The target is a VRR-NUC domain-containing protein from Megasphaera, and the sequence here may represent just one domain of it. The site is a patch of helix, strand and loop where hydrophobic side chains sit among polar and charged ones.

Target sequence: MDILEKEVEKYLVQYAHKNNILTYKLVSPGNSGVPDRIFVNRDGTVRFVEVKAPGKKPRPLQQSVFAKLANHNQPVLIIDTKGDAQLFIDQFRGGDDAV

The binder is a 114-residue nanobody, starting as: QVQLVESGGGLVQVGGSLRLSCVVSGSIISSYEMGWYRQAPGKRREMVADISYGGVPYYAGSVKGRFTISRDNAKKTSYLQMNNVKPEDTGVYYCRLVAAVIYWGQGTQVTVSS

Backbone model:
């Protein structure tokens, strides 16, 4: 795992925990290419997330799996910077800073 | 705050063409998906086309071969090119953006006249 990718994931996970968002690594034995992580907010919304080093793209096998998930209304978000990680969590946590 | 602004709607003759645009303003993560939905009077809102951040499109069967979705990520804009329009394409067209949550535009009217 790229050092920059590890740093993005560490920040993302820590920030999710600070914002009362559940996150787990996603593993599907026998099924390569699943997204890295699942996130669940207090509203019950689920998002699949793939963490990459800055500018890196999903591998072809990952792209195929992500397309299947998107076809079931579960698009996989690609997060490759701490800035996008912060934006994702801020917008995914919802609620308290709106009305 | 994230906002979606549609433009390019209007009156178009049967068999004609129209291009819709949707511009995203506000801070959003890089890997968002965009799409277009439509709603005719008295009917449910239905999917027309979606496009992934990487530019991979998907179409409803009723528009496949006639409509083309595209995006310009530098401009945070999605386009719907509507060709060979039919009366049943009349309705309000809504931009949809999927990121951390789902965002909707206010809609732009398309009216197909004979």
């Amino acid at each position: 795992m790229d050092i920059l990718e590890k740093e993005v994931e560490k920040y993302l996970v820590q920030y999710a925990h600070k914002n009362n968002i559940l996150t787990y690594k996603l593993v599907s034995p026998g099924n390569s290419g699943v997204p890295d992580r699942i996130f669940v907010n207090r509203d019950g919304t689920v998002r699949f997330v793939e963490v990459k080093a800055p500018g890196k793209k999903p591998r072809p096998l990952q792209q195929s799996v992500f397309a299947k998930l998107a076809n079931h209304n579960q698009p996989v978000l690609i997060i490759d910077t701490k800035g996008d990680a912060q934006l994702f969590i801020d917008q995914f946590r919802g609620g308290d800073d709106a009305v | 705050q994230v906002q979606l602004v549609e433009s390019g709607g209007g009156l178009v003759q049967v068999g004609g063409s129209l291009r819709l645009s949707c511009v995203v303003s506000g801070s959003i993560i890089s890997s968002y998906e965009m799409g277009w939905y439509r709603q005719a009077p008295g009917k449910r809102r239905e999917m027309v086309a979606d496009i992934s951040y990487g530019g991979v499109p998907y179409y409803a069967g009723s528009v496949k071969g006639r409509f083309t979705i595209s995006r310009d990520n530098a401009k945070k804009t999605s386009y719907l090119q509507m060709n060979n329009v039919k009366p049943e394409d009349t309705g309000v067209y809504y931009c949809r953006l999927v990121a951390a949550v789902i965002y909707w535009g206010q809609g732009t009217q398309v009216t197909v006249s004979s």

Numbering runs sequentially along each chain, with no antibody scheme. Every structure and binding outcome here is computed, with no experimental measurement behind it.

At the start, the binder's CDR1 loop sets Ile29 against target Leu77, Asp84, Leu87 and Phe88. In CDR3, Ala99 and Ala100 make backbone hydrogen bonds to target Arg47, and Ala100 also rests against target Phe88, Gln91 and Phe92. All mutations are in the binder, and each variant is built on and compared with the reference, the best design so far.

Is alanine 99 to lysine, with alanine 100 to aspartate, an upgrade? Prediction: no, a large downgrade. No reliable pose emerges to replace the alanines' bonds to target Arg47. Lysine may be repelled by that arginine, and aspartate brings charge to a largely hydrophobic spot, but their effects can't be separated.

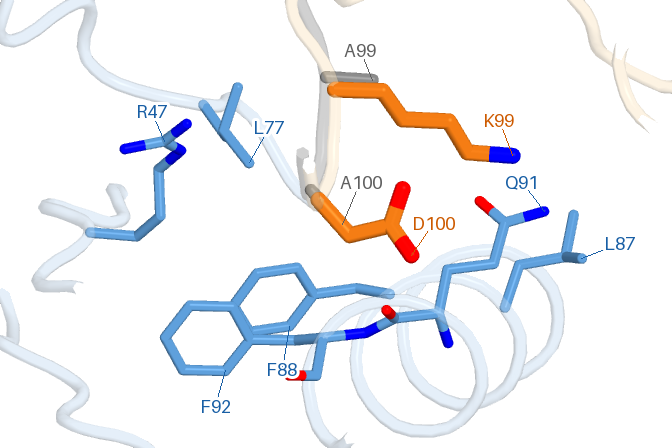
Lys99 and Asp100 laid onto the reference pose near target Arg47 and Phe88, with old side chains gray, new ones orange and target residues blue. Dashes in these pictures mark polar contacts in a single prediction; the description keeps to bonds found in a majority of the models.

Does binding increase, decrease or hold with serine 27 to methionine, alanine 99 to tryptophan and alanine 100 to valine? Prediction: it decreases sharply. Ser27 lay against target Leu87, its backbone bonded to Gln91. The variant can't be placed with confidence, perhaps because all three side chains grow at close quarters.

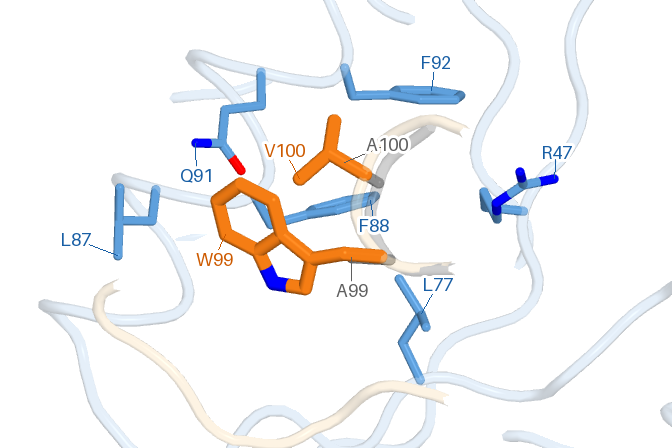
Trp99 and Val100 laid onto the reference pose near target Arg47 and Phe92.

How is binding affected by arginine 96 to leucine plus alanine 100 to leucine? Prediction: very negatively. Again the pose is uncertain. Arg96 only grazed target Asn73, so the more closely surrounded position 100 is the likelier source of trouble.

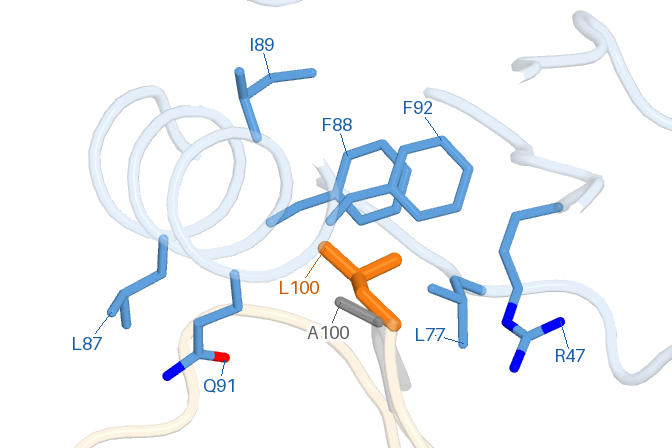
Leu100 laid onto the reference pose among target Phe88, Gln91 and Phe92.

What follows from isoleucine 29 to phenylalanine, valine 101 to glutamine and isoleucine 102 to proline? Prediction: binding becomes much weaker. There is no dependable pose to inspect. Val101 and Ile102 only skimmed target Arg47, whereas Ile29 had a hydrophobic seat that a rigid ring may not fit. Proline could also distort CDR3.

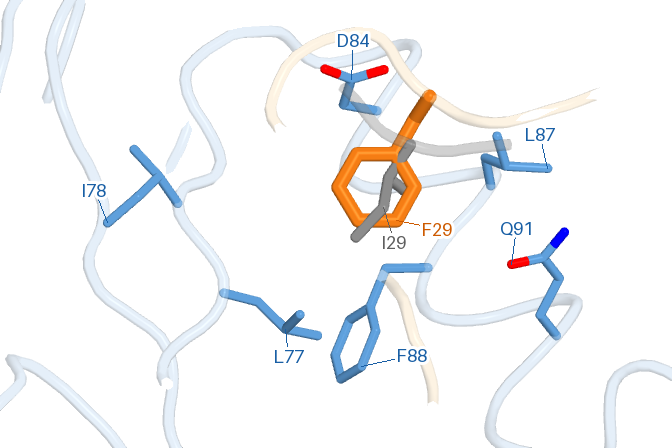
Phe29 shown with target Leu77, Asp84, Leu87 and Phe88.

Is the combination of alanine 100 to phenylalanine, valine 101 to aspartate and isoleucine 102 to glutamine an upgrade? Prediction: no, a steep downgrade. The variant finds no convincing placement. A ring may crowd the space Ala100 occupied beside target Phe88, while the other mutations strip hydrophobic character from the loop.

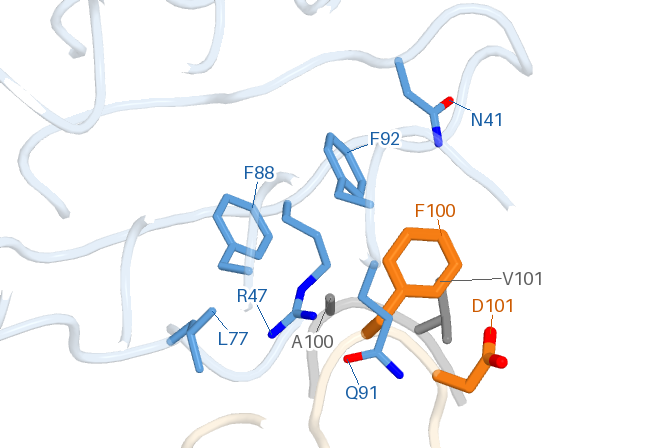
Phe100 and Asp101 shown with target Arg47, Phe88 and Phe92.

How should we classify the effect on binding of serine 30 to arginine with valine 101 to isoleucine? Prediction: increased. Arg30 keeps the backbone hydrogen bond to target Asp84 and trades serine's side-chain bond there for a salt bridge with target Asp80. Ile101, like valine, only brushes target Arg47 and Gln91. The charge pair is the plausible gain, though it isn't isolated. This variant becomes the reference.

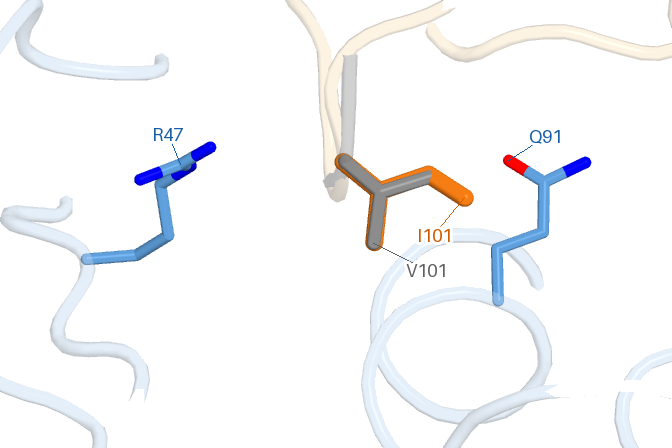
Val101 to isoleucine beside target Arg47 and Gln91.

How does binding respond to serine 27 to glycine, tyrosine 32 to tryptophan and glutamate 33 to asparagine? Prediction: very positively. Glu33 made only glancing contact with target Pro75 in the reference; Asn33 sits against it and hydrogen-bonds to the backbone of target Ala70. Asparagine can donate to a backbone carbonyl, which charged glutamate cannot. Gly27 gives up target Leu87 but keeps the Gln91 bond, and Trp32 just reaches Pro75.

Elsewhere, binder Arg30 takes over from Ser31 against target Ile78, and binder Asp50 gains a hydrogen bond to target Asn73. The three mutations share the credit, and all carry forward.

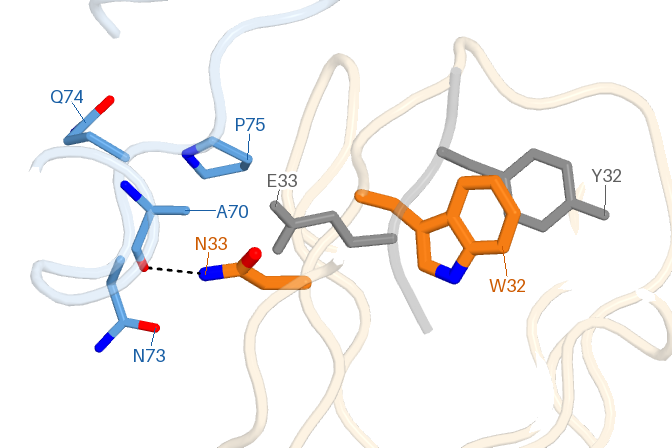
Trp32 and Asn33 shown with target Ala70, Asn73 and Pro75.

What consequence does alanine 100 to leucine have alone? Prediction: binding becomes far weaker. The binder shifts pose. Leu100 still bonds to target Arg47 through its backbone, but leaves Phe88 and Gln91 for Phe92, Gly94 and a backbone bond to Asp97. This single mutation suggests that leucine is too big for alanine's niche.

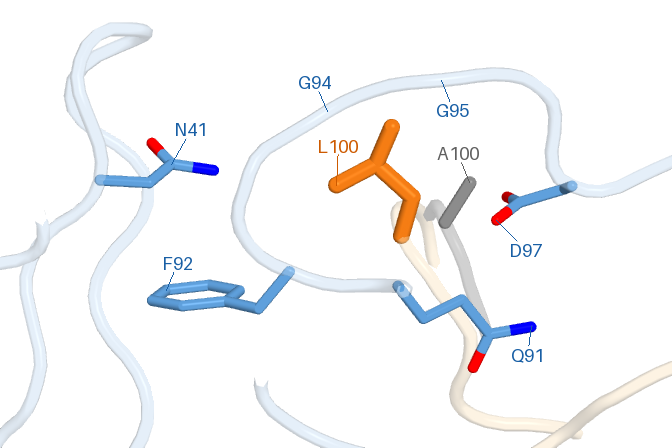
Ala100 to leucine near target Phe92, Gly94 and Asp97, with the reference laid onto the variant's pose.

Is isoleucine 29 to alanine, paired with alanine 99 to glycine, an upgrade? Prediction: no, a major downgrade. In an altered pose, Ala29 keeps none of isoleucine's contacts, and Gly99 merely grazes target Arg47 instead of bonding to it. Lost hydrophobic bulk and a floppier loop could both contribute.

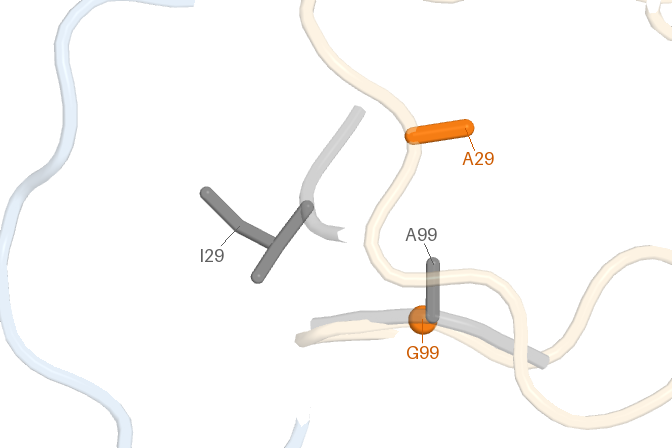
Ala29 and Gly99, with the reference laid onto the variant's pose and no target residue near enough to draw.

Is binding increased, decreased or unchanged by serine 52 to tyrosine, alanine 100 to valine and isoleucine 101 to valine? Prediction: greatly decreased. Tyr52 lies against target Ala67, Ala70 and Asn71 but lacks serine's hydrogen bond to Asn71, and binder Asp50 loses target Asn73. Val100 adds target Phe92, which Ile101 now touches in the reference, and Val101 extends to Gly95 and Asp96. The extra touching apparently can't offset lost bonds or possible crowding.

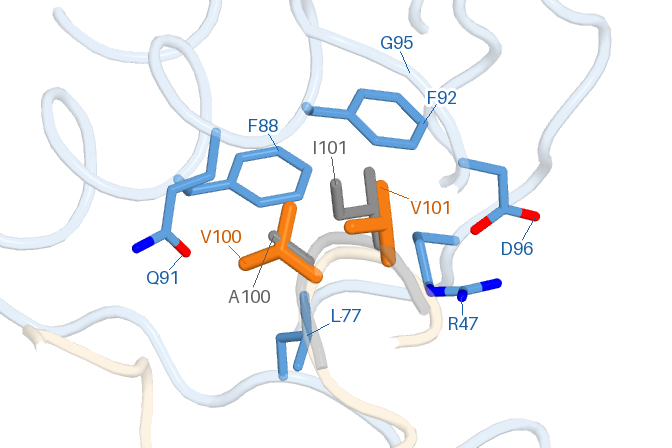
Val100 and Val101 shown with target Arg47, Phe88, Phe92 and Asp96.

How is binding affected by alanine 99 to valine and isoleucine 101 to alanine? Prediction: negatively. Val99 preserves the backbone bond to target Arg47, but Ala101 no longer covers Phe92. Binder Ile29 also slips from target Leu77, Asp84 and Leu87 toward Ile79. New contacts from binder Ser31 to target Ile78 and binder Tyr53 to target Pro75 seem not to compensate.

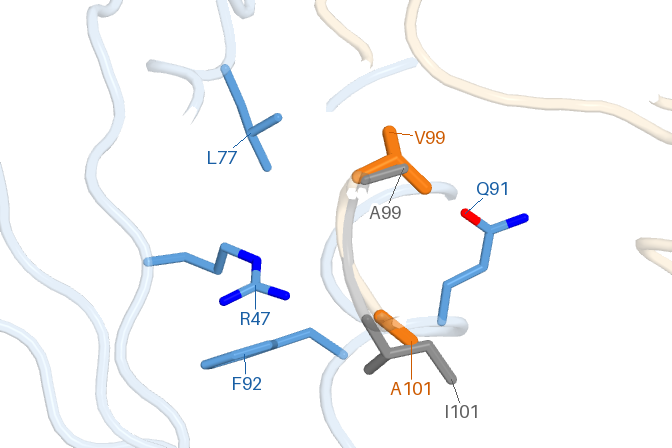
Val99 and Ala101 shown with target Arg47, Gln91 and Phe92.

What does aspartate 50 to glutamate do to binding? Prediction: binding becomes stronger. Both versions of this CDR2 residue hydrogen-bond to target Asn73, so the contacts don't explain the gain. Glutamate's extra methylene may let it reach with less strain. Glu50 joins the reference.

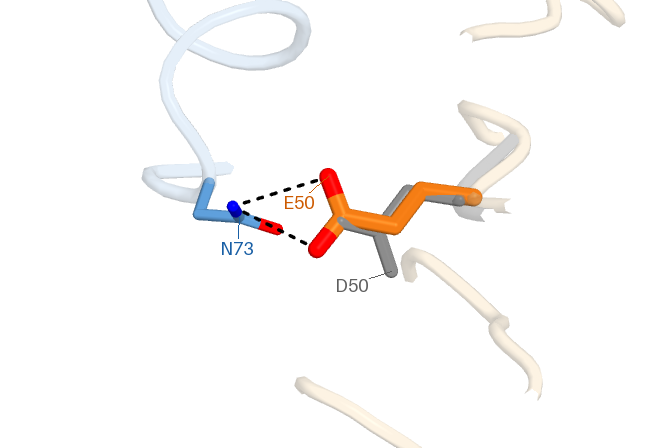
Asp50 to glutamate beside target Asn73.

Do glycine 27 to phenylalanine, arginine 96 to histidine and alanine 99 to methionine make an upgrade? Prediction: no, a large downgrade. The pose changes, and none of the new residues holds a lasting contact. The backbone bonds from positions 27 and 99 to target Gln91 and Arg47 disappear, possibly because bulky side chains hinder that close approach.

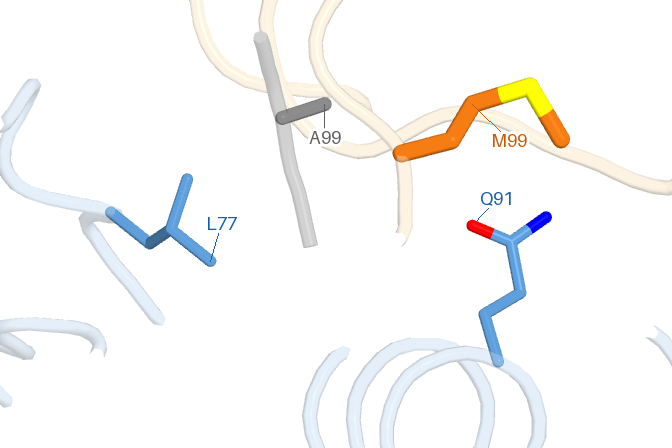
Ala99 to methionine shown with target Leu77 and Gln91.

Does binding rise, fall or hold with isoleucine 29 to phenylalanine and asparagine 33 to isoleucine? Prediction: it falls steeply. Phe29 fails to settle into isoleucine's seat. Ile33 still meets target Pro75, but its side chain cannot hydrogen-bond to Ala70. Binder Arg30 loses target Ile78 to Ser31, and Glu50 loses target Asn73, while binder Tyr58 picks up target Asn71. Being hydrophobic seems insufficient when shape and polar partners go unmatched.

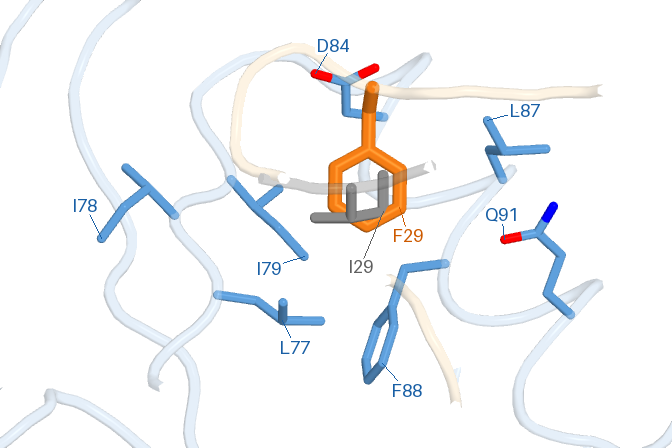
Ile29 to phenylalanine shown with target Leu77, Leu87 and Phe88.

How does binding fare with glutamate 50 to histidine and valine 56 to glutamine? Prediction: very poorly. The binder sits differently, with His50 skimming target Val76 and Ile78 instead of bonding to Asn73. Position 56 trades a faint touch on target Asn71 for Gly55, Lys56 and Lys57. Either mutation could drive the move.

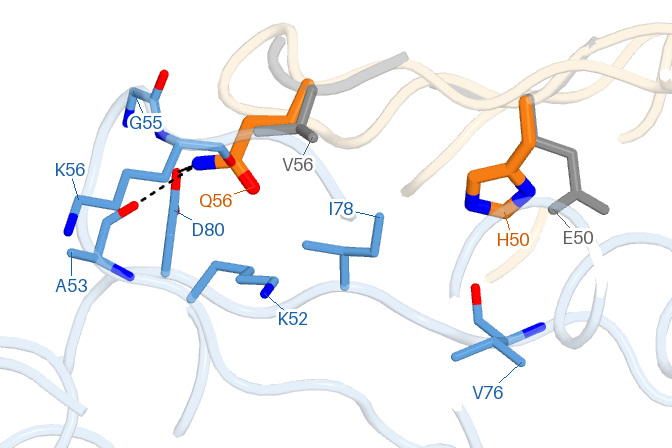
His50 and Gln56 near target Lys56, Val76 and Ile78, with the reference laid onto the variant's pose.

What is the consequence of serine 31 to alanine with alanine 100 to methionine? Prediction: binding becomes much weaker. In a changed pose, Ala31 loses serine's light contact with target Pro75 through Ile78. Met100 echoes leucine, keeping the Arg47 bond but leaving target Phe88 and Gln91 for Phe92 and Asp97. Even a flexible side chain may be too large here.

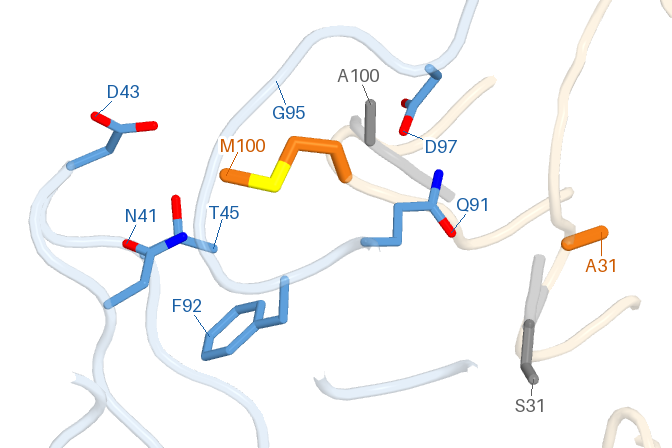
Ala31 and Met100 with target Phe92 and Asp97, the reference laid onto the variant's pose.

Is glutamate 50 to threonine an upgrade? Prediction: no, a downgrade. The hydrogen bond to target Asn73 fades to a marginal touch. Short, neutral threonine presumably lacks the reach and the strong hydrogen-bond acceptor that glutamate provides.

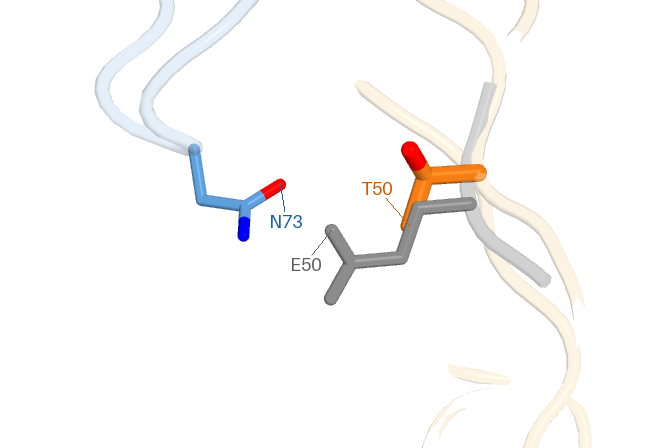
Glu50 to threonine beside target Asn73.

How should we classify the effect on binding of alanine 100 to proline? Prediction: strongly decreased. Local contacts don't explain it, since Pro100 keeps target Arg47, Phe88 and Gln91 and adds Phe92. Farther away, however, binder Arg30 loses its backbone bond and packing with target Ile78. The rigid ring may nudge the whole binder enough to loosen CDR1.

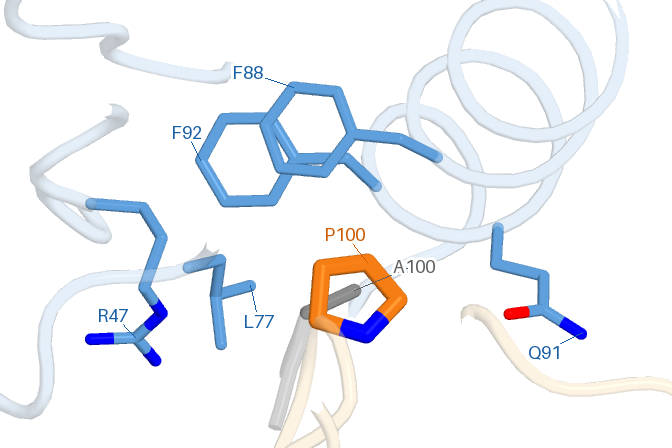
Ala100 to proline among target Arg47, Phe88, Gln91 and Phe92.

The best design overall is the variant that introduced Glu50, which also carries Gly27, Arg30, Trp32, Asn33 and Ile101. It is predicted to bind far better than the start, with a confidently modelled interface.

Final sequence: QVQLVESGGGLVQVGGSLRLSCVVSGGIIRSWNMGWYRQAPGKRREMVAEISYGGVPYYAGSVKGRFTISRDNAKKTSYLQMNNVKPEDTGVYYCRLVAAIIYWGQGTQVTVSS

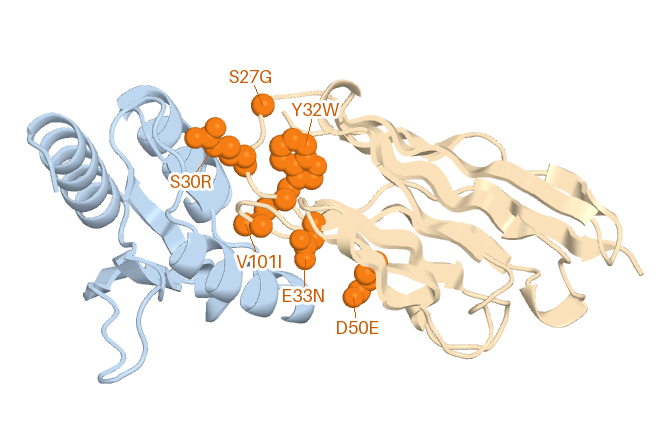
The final complex, with the target pale blue, the binder pale orange and side chains that differ from the start as orange spheres.

So what does this target want? The predictions favor a branched hydrophobic isoleucine at binder position 29, against target Leu77, Leu87 and Phe88, and alanines at 99 and 100, whose backbones bond to target Arg47. Binder Val98 against target Pro75 and Ile101 against target Phe92 extend the packing, while a small residue at 27 keeps its backbone near target Gln91.

Around that core, they favor well-matched polar partners: arginine at 30 for target Asp80 and Ile78, asparagine at 33 for the Ala70 backbone, and glutamate at 50 for Asn73. Only the last is supported by single mutations.

The predictions disfavor replacing Ala100, where leucine and proline each do heavy damage alone, and shortening Glu50. Variants that replace Ile29 or Ala99, or add bulk at 27, also lose ground, though always alongside other mutations. In these models, extra contacts are a poor trade if they unseat the existing packing and hydrogen bonds.